Scientist: The target is a DUF4177 domain-containing protein from Paracoccaceae: MTSTSRLFSPALLIALLLASPAGAECFADYKAKQESPYRLHYGVMKIDSDPCTMSDSVSATVSGRLQAAGWQLLSVQSVFDESGLESRKQDAGGYFLRF

The starting binder is a nanobody: QVQLQESGGGLVQPGSSLRLSCAASGFTFKRDSDHWVRQAPGKGPEWVSIIVEFFDVENYATSVKGRFSISRDNPSKTLYLQMNSLRPEDSAVYYCARAYIDPGEDVYSPPDYAYRGQGTQVTVSS

Here is the predicted structure of the unmutated complex.
């Protein structure tokens, strides 16, 4: 009878799973309108969505916050993380993270 | 240098159709709003229609909804207004107007500032 024991646990590999950015920020860009007077804008909004993907709940959140500011949502264009902010900042202007 | 020229107006009877065209030269905008505005004798300018490709929207004054249709041909940079079921109260000089959409600014109709042409006369008379 030969008994060999492998006592080394790869427990350190579990710690790498904690490197996931649990607090990664989520954003949506959108187009909105008003009717009186007729006005349109493009904006970027920080949203609280996990996973950070397009969904009906994202559209409802964006719509509700815009409506509270007197705007009607036309469409959510995309949903993205912080890496998508800089390329949209100029286009959004004063509507960049405004609402 | 931006130049706009309207065409396609004329004298027609009530119930007729006309198609107005607006030719543009001297620039290409990625972000513009395109408008039709009309002015009858003794009246101020009246907004008729807007198309904004960036927002994927078309809209109309209440008086022309369901009768008029705005469209745009991007390769030729030509704006159109299809006018159906014309009425005497549609008689006016029709202008196309084009405004650049500044990044981060609202889009208005009518625009605060726009390039526009000389206009084309539409007369609807029995």
């Amino acid at each position: 009878m030969t008994s060999t024991s492998r006592l080394f646990s790869p427990a350190l590999l579990i710690a790498l799973l904690l490197a996931s950015p649990a607090g990664a920020e989520c954003f949506a860009d959108y187009k909105a309108k008003q009717e009186s007077p007729y006005r349109l804008h493009y904006g970027v909004m920080k949203i609280d969505s996990d996973p950070c993907t397009m969904s009906d709940s994202v559209s409802a959140t964006v719509s509700g916050r815009l409506q509270a500011a007197g705007w009607q949502l036309l469409s959510v264009q995309s949903v993205f993380d912080e890496s998508g902010l800089e390329s949209r900042k100029q286009d959004a202007g004063g509507y960049f993270l405004r609402f | 240098q931006v130049q706009l020229q309207e065409s396609g107006g004329g004298l027609v009877q009530p119930g007729s159709s006309l198609r107005l065209s607006c030719a543009a030269s001297g620039f290409t905008f990625k972000r513009d709003s395109d408008h039709w505005v009309r002015q009858a004798p003794g009246k101020g300018p009246e907004w008729v229609s807007i198309i904004v490709e960036f927002f994927d929207v078309e809209n109309y004054a209440t008086s022309v909804k369901g009768r008029f249709s705005i469209s745009r041909d991007n390769p030729s940079k030509t704006l159109y207004l299809q006018m159906n079921s014309l009425r005497p109260e549609d008689s006016a000089v029709y202008y196309c107007a084009r405004a650049y959409i500044d990044p981060g600014e609202d889009v208005y109709s009518p625009p605060d500032y726009a390039y526009r042409g000389q206009g084309t006369q539409v007369t609807v008379s029995s």

Where do they meet?

Colleague: The site centres on target strand residues Arg39 to Tyr42, Lys31 and Leu74, with loop residues Tyr38 and Tyr95 and helical Asp91. The binder mainly uses CDR2 and CDR3, numbered sequentially here. Every structure, and every gain, loss or tie in binding, is computed rather than measured.

Scientist: Binder Phe54, in CDR2, lies against target Lys31 and Tyr42, and its backbone hydrogen-bonds to Lys31. Would F54G be preferred over the starting parent?

Colleague: No, the parent is predicted to bind far better. The variant has no reliable placement, perhaps because glycine removes the side chain and loosens the loop.

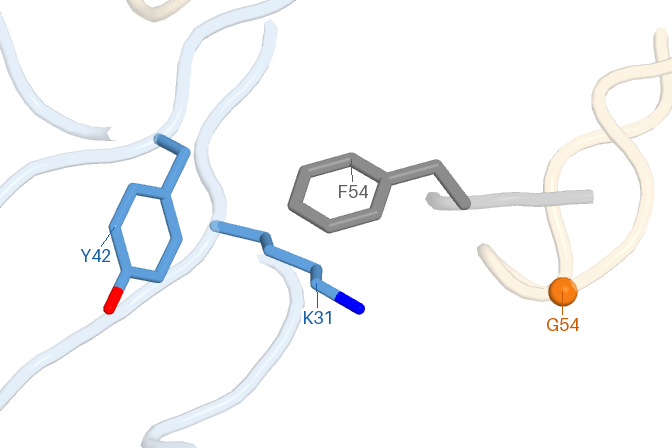
F54G overlaid on the parent's pose, with the old side chain gray, the new residue orange, and target Lys31 and Tyr42 blue. Only one of the repeated predictions is pictured each time, with dashes for its possible hydrogen bonds; the discussion ignores those that don't recur across predictions.

Scientist: In CDR2, Phe55 touches target Lys31, Leu40, His41 and Tyr42, while Val57 touches target Leu40 and Leu74. Would F55I/V57M hurt the binder's grip?

Colleague: Yes, predicted binding weakens greatly. No convincing complex emerges. Losing the ring may matter, but the replacements aren't separated.

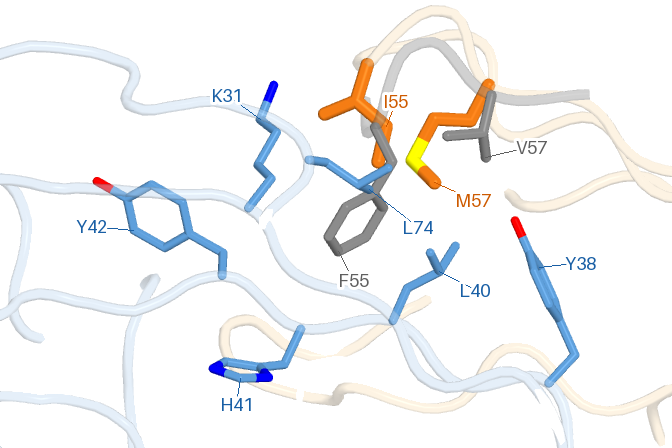
F55I/V57M overlaid on the parent's pose, near target Lys31, Leu40, His41, Tyr42 and Leu74.

Scientist: Does F54Q, replacing the ring beside target Lys31 and Tyr42, enhance binding?

Colleague: No, modelled binding is about the same, so the parent stays. Glutamine keeps the backbone hydrogen bond but loses the packing, and the binder shifts, trading contacts elsewhere. Apparently a ring isn't essential here.

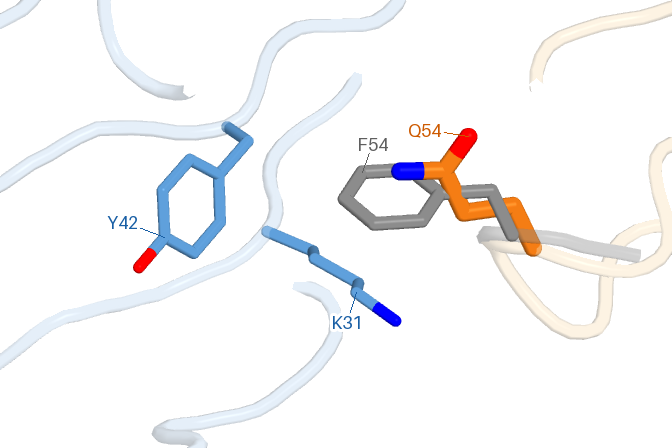
F54Q beside target Lys31 and Tyr42.

Scientist: Asp106, in CDR3, forms a salt bridge with target Arg39 and a hydrogen bond with Tyr95. Would F55N/D106N, also replacing the ring over target Leu40, beat the parent?

Colleague: No, the prediction strongly favors the parent. The variant cannot be placed confidently; lost aromatic surface, lost charge or both could be responsible.

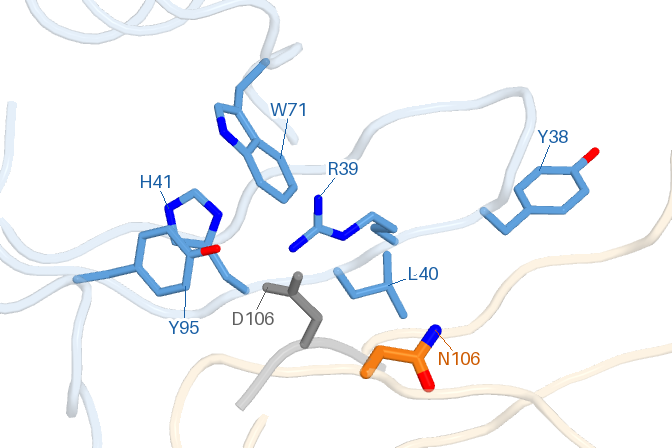
D106N near target Tyr38, Arg39, Trp71 and Tyr95.

Scientist: Would F54W, again facing target Lys31 and Tyr42, hurt the grip?

Colleague: No, it is predicted to improve it greatly, and this becomes the parent. Tryptophan keeps the same partners and backbone hydrogen bond. Its larger ring probably covers the lysine's hydrocarbon stretch and the tyrosine more fully.

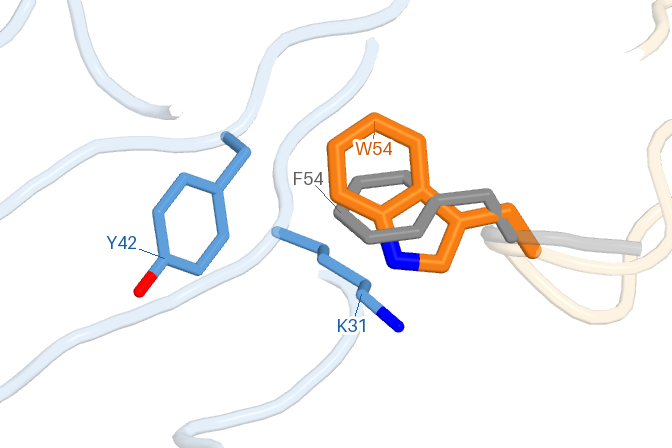
F54W beside target Lys31 and Tyr42.

Scientist: Binder Phe55 now touches target Lys31, Leu40 and His41, while Ile101 in CDR3 has no consistent partner. Does F55Y/I101F enhance binding?

Colleague: Yes, computed binding improves, and both replacements carry forward. Tyr55 keeps those contacts and adds target Leu74, while Phe101 reaches target Leu40. Covering these leucines plausibly helps, though neither replacement can take sole credit.

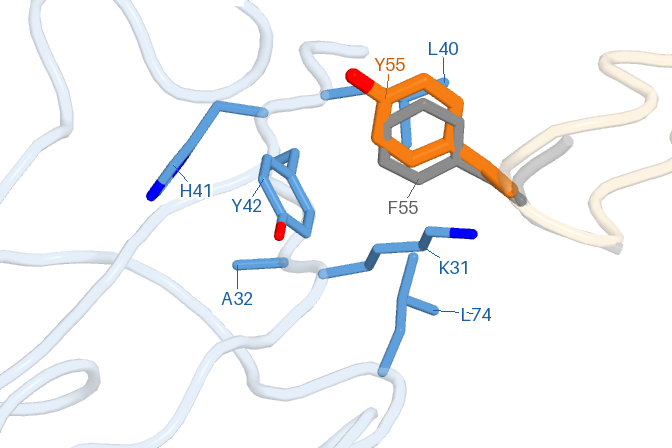
F55Y among target Lys31, Leu40, His41, Tyr42 and Leu74.

Scientist: Glu105, in CDR3, only grazes target Tyr38 and Arg39. Would E105A be preferred?

Colleague: No, the parent is expected to bind far better. Alanine grazes the same residues; elsewhere, hydrogen bonds appear and binder Val57 leaves target Leu74. The contacts don't explain so large a drop, though longer-range attraction to Arg39 might contribute.

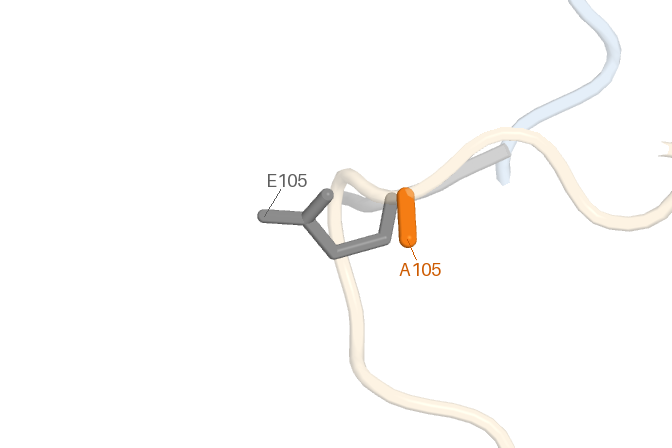
E105A, with no target residue close enough to draw.

Scientist: Binder Val57 currently rests against target Tyr38 and Leu74. Would V57I weaken the grip?

Colleague: No, predicted binding holds roughly steady, and valine stays. Isoleucine meets the same residues, so its extra carbon seems to add little.

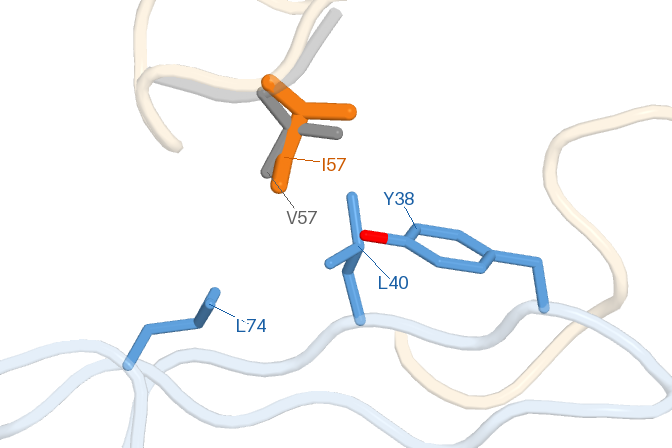
V57I beside target Tyr38, Leu40 and Leu74.

Scientist: In CDR3, Phe101 touches target Leu40, and Pro103 touches target His41. Does F101W/P103F enhance binding?

Colleague: No, this step reduces modelled binding. Both contacts persist, and Phe103 adds target Tyr42 and Tyr95, but CDR2 loses contact with target Leu74 and Asp91. The combined bulk may displace the neighboring loop.

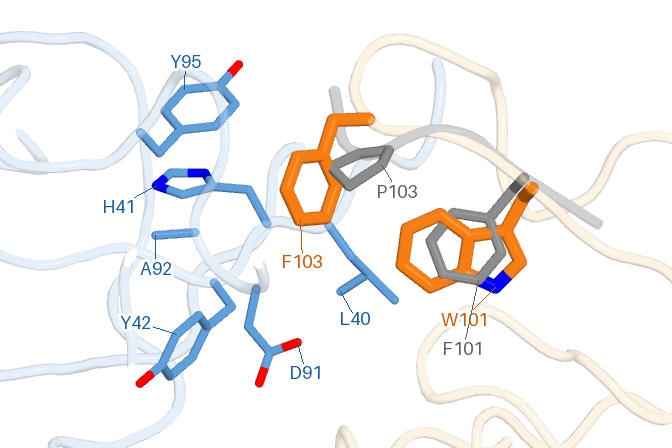
F101W/P103F near target Leu40, His41, Tyr42 and Tyr95.

Scientist: In this parent, binder Asp106 sits against target Pro37. Would D106W engage the target better?

Colleague: No, the parent is far ahead in predicted binding. Tryptophan meets target Tyr38 instead, and binder Arg31 gains a salt bridge to target Asp91. A small, acidic side chain may better suit the area near target Arg39.

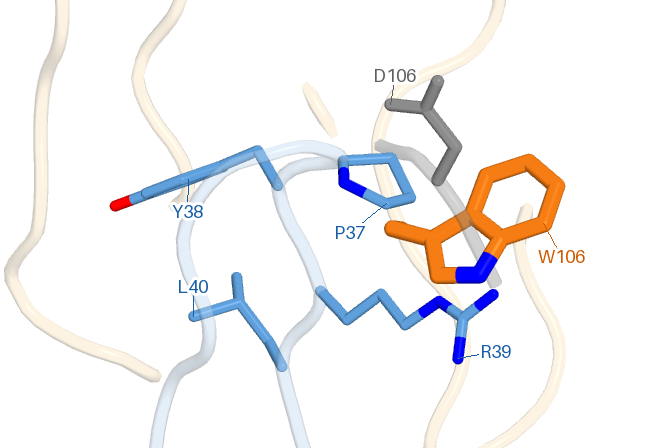
D106W near target Pro37, Tyr38, Arg39 and Leu40.

Scientist: The backbone of Gly104, in CDR3, hydrogen-bonds to target Arg39 and the Leu40 backbone. Would G104R hurt the grip?

Colleague: Yes, computed binding falls sharply. Arginine merely brushes Arg39, those bonds vanish, and binder Pro103 leaves target His41. A long, positive side chain probably disrupts this close approach.

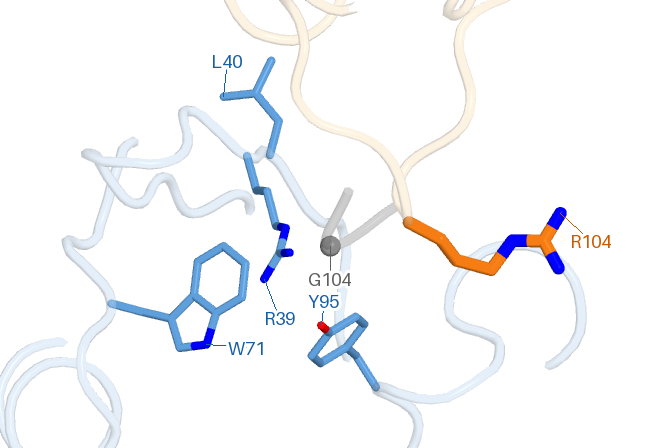
G104R near target Arg39, Leu40, Trp71 and Tyr95.

Scientist: Tyr108, in CDR3, leans on target Tyr38. Does Y108T enhance binding?

Colleague: Yes, predicted binding improves, making this the parent. Threonine keeps that contact. Binder Tyr55 gains a hydrogen bond to the target's Tyr42 backbone, while binder Asn59 and Pro103 reach target Tyr38 and Tyr95, respectively. The smaller residue may let both loops settle closer.

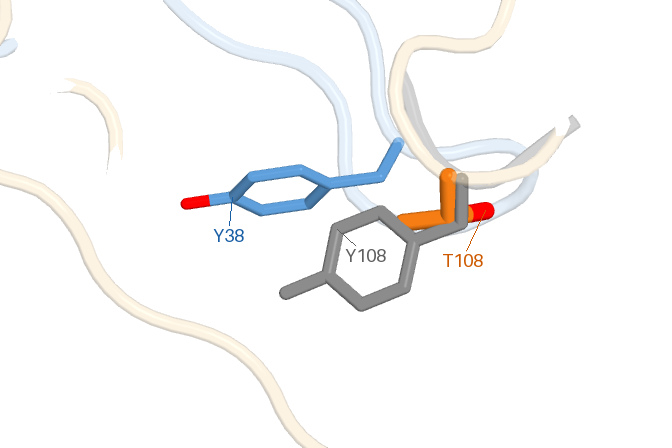
Y108T beside target Tyr38.

Scientist: Glu58, in CDR2, hardly reaches target Tyr38. Would E58R be preferred?

Colleague: No, the parent is modelled to bind better. Arginine is equally peripheral, so the contacts offer no explanation; the charge reversal might be unfavorable.

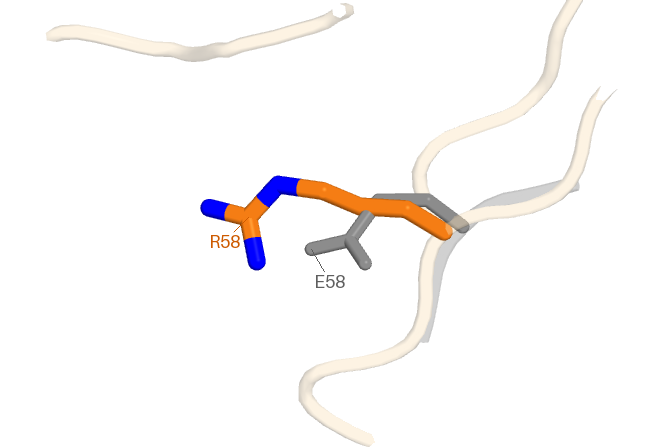
E58R, with no target residue near enough to show.

Scientist: Binder Trp54 covers target Lys31 and Tyr42, and binder Phe101 meets target Leu40. Would W54G/F101P loosen the grip?

Colleague: Yes, the expected loss is large. No dependable pose is found. This step removes both rings and may distort both loops, echoing the earlier glycine result at 54.

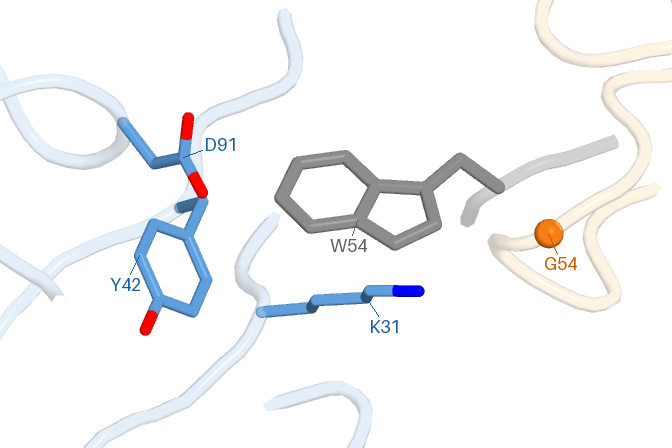
W54G near target Lys31, Tyr42 and Asp91.

Scientist: Binder Pro103 touches target His41 and Tyr95. Does W54F/P103A, also changing the ring on target Lys31 and Tyr42, enhance binding?

Colleague: No, it reduces predicted binding. Both positions keep their partners, but binder Lys30 and Val107 lose packing against target Asp91 and Leu40, respectively. The earlier preference for tryptophan suggests the smaller ring contributes; alanine's share is unclear.

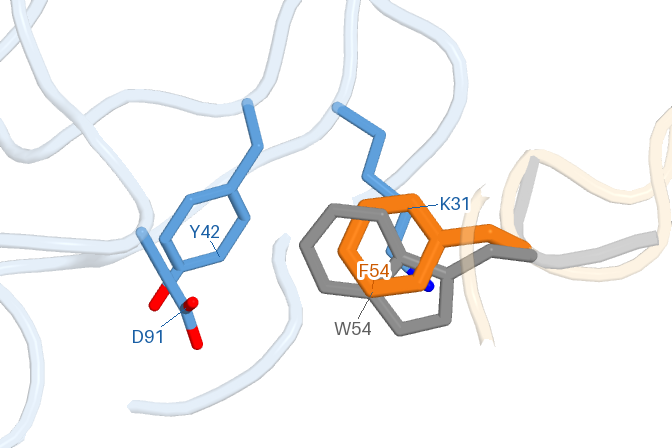
W54F near target Lys31, Tyr42 and Asp91.

Scientist: Binder Glu58 skims target Tyr38, and binder Gly104 hydrogen-bonds to target Arg39 and Leu40. Would E58W/G104M be preferred?

Colleague: No, the parent is predicted to bind far better. Trp58 finds no stable partner, and Met104 keeps the Arg39 bond but loses the Leu40 one. Binder Pro103 loses its packing, although binder Arg31 engages target Asp91. Crowding at 104 would fit G104R, but isn't isolated here.

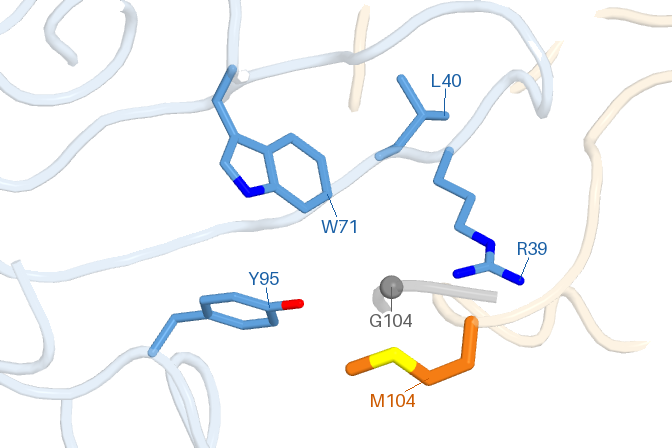
G104M near target Arg39, Leu40, Trp71 and Tyr95.

Scientist: Which design ranks highest overall?

Colleague: F54W/F55Y/I101F/Y108T, with a confidently modelled interface and far better predicted binding than the start: QVQLQESGGGLVQPGSSLRLSCAASGFTFKRDSDHWVRQAPGKGPEWVSIIVEWYDVENYATSVKGRFSISRDNPSKTLYLQMNSLRPEDSAVYYCARAYFDPGEDVTSPPDYAYRGQGTQVTVSS

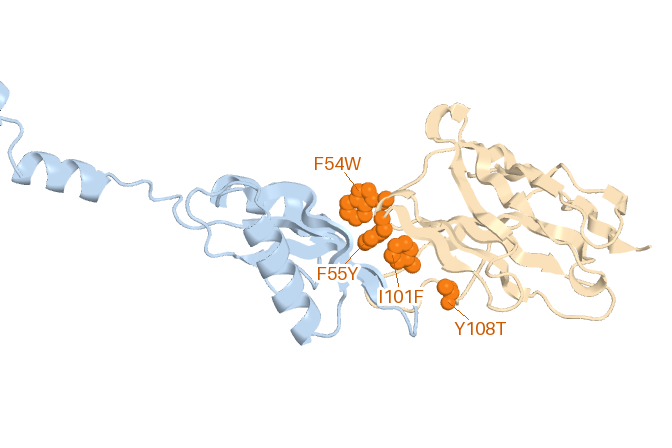
The final complex, with the target pale blue, the binder pale orange and the F54W/F55Y/I101F/Y108T side chains as orange spheres.

Scientist: What does this target want from a binder?

Colleague: The predictions favor aromatic cover over its strand residues: tryptophan at binder position 54 against target Lys31 and Tyr42, and, as a pair, tyrosine at 55 and phenylalanine at 101 around target Leu40. Beside target Tyr38, they favor threonine over tyrosine at 108 and accept valine or isoleucine at 57.

They also favor keeping CDR3 close, with Pro103 against target His41 and Tyr95, and binder Gly104 and Val107 bonding backbone to backbone with target Leu40 and Tyr38. The binder's acidic residues at 58, 105 and 106 seem worth keeping despite sparse contacts. The predictions argue against glycine at 54 and long side chains at 104 and, less certainly because those replacements come paired, against removing the ring at 55 or enlarging 101 and 103 together.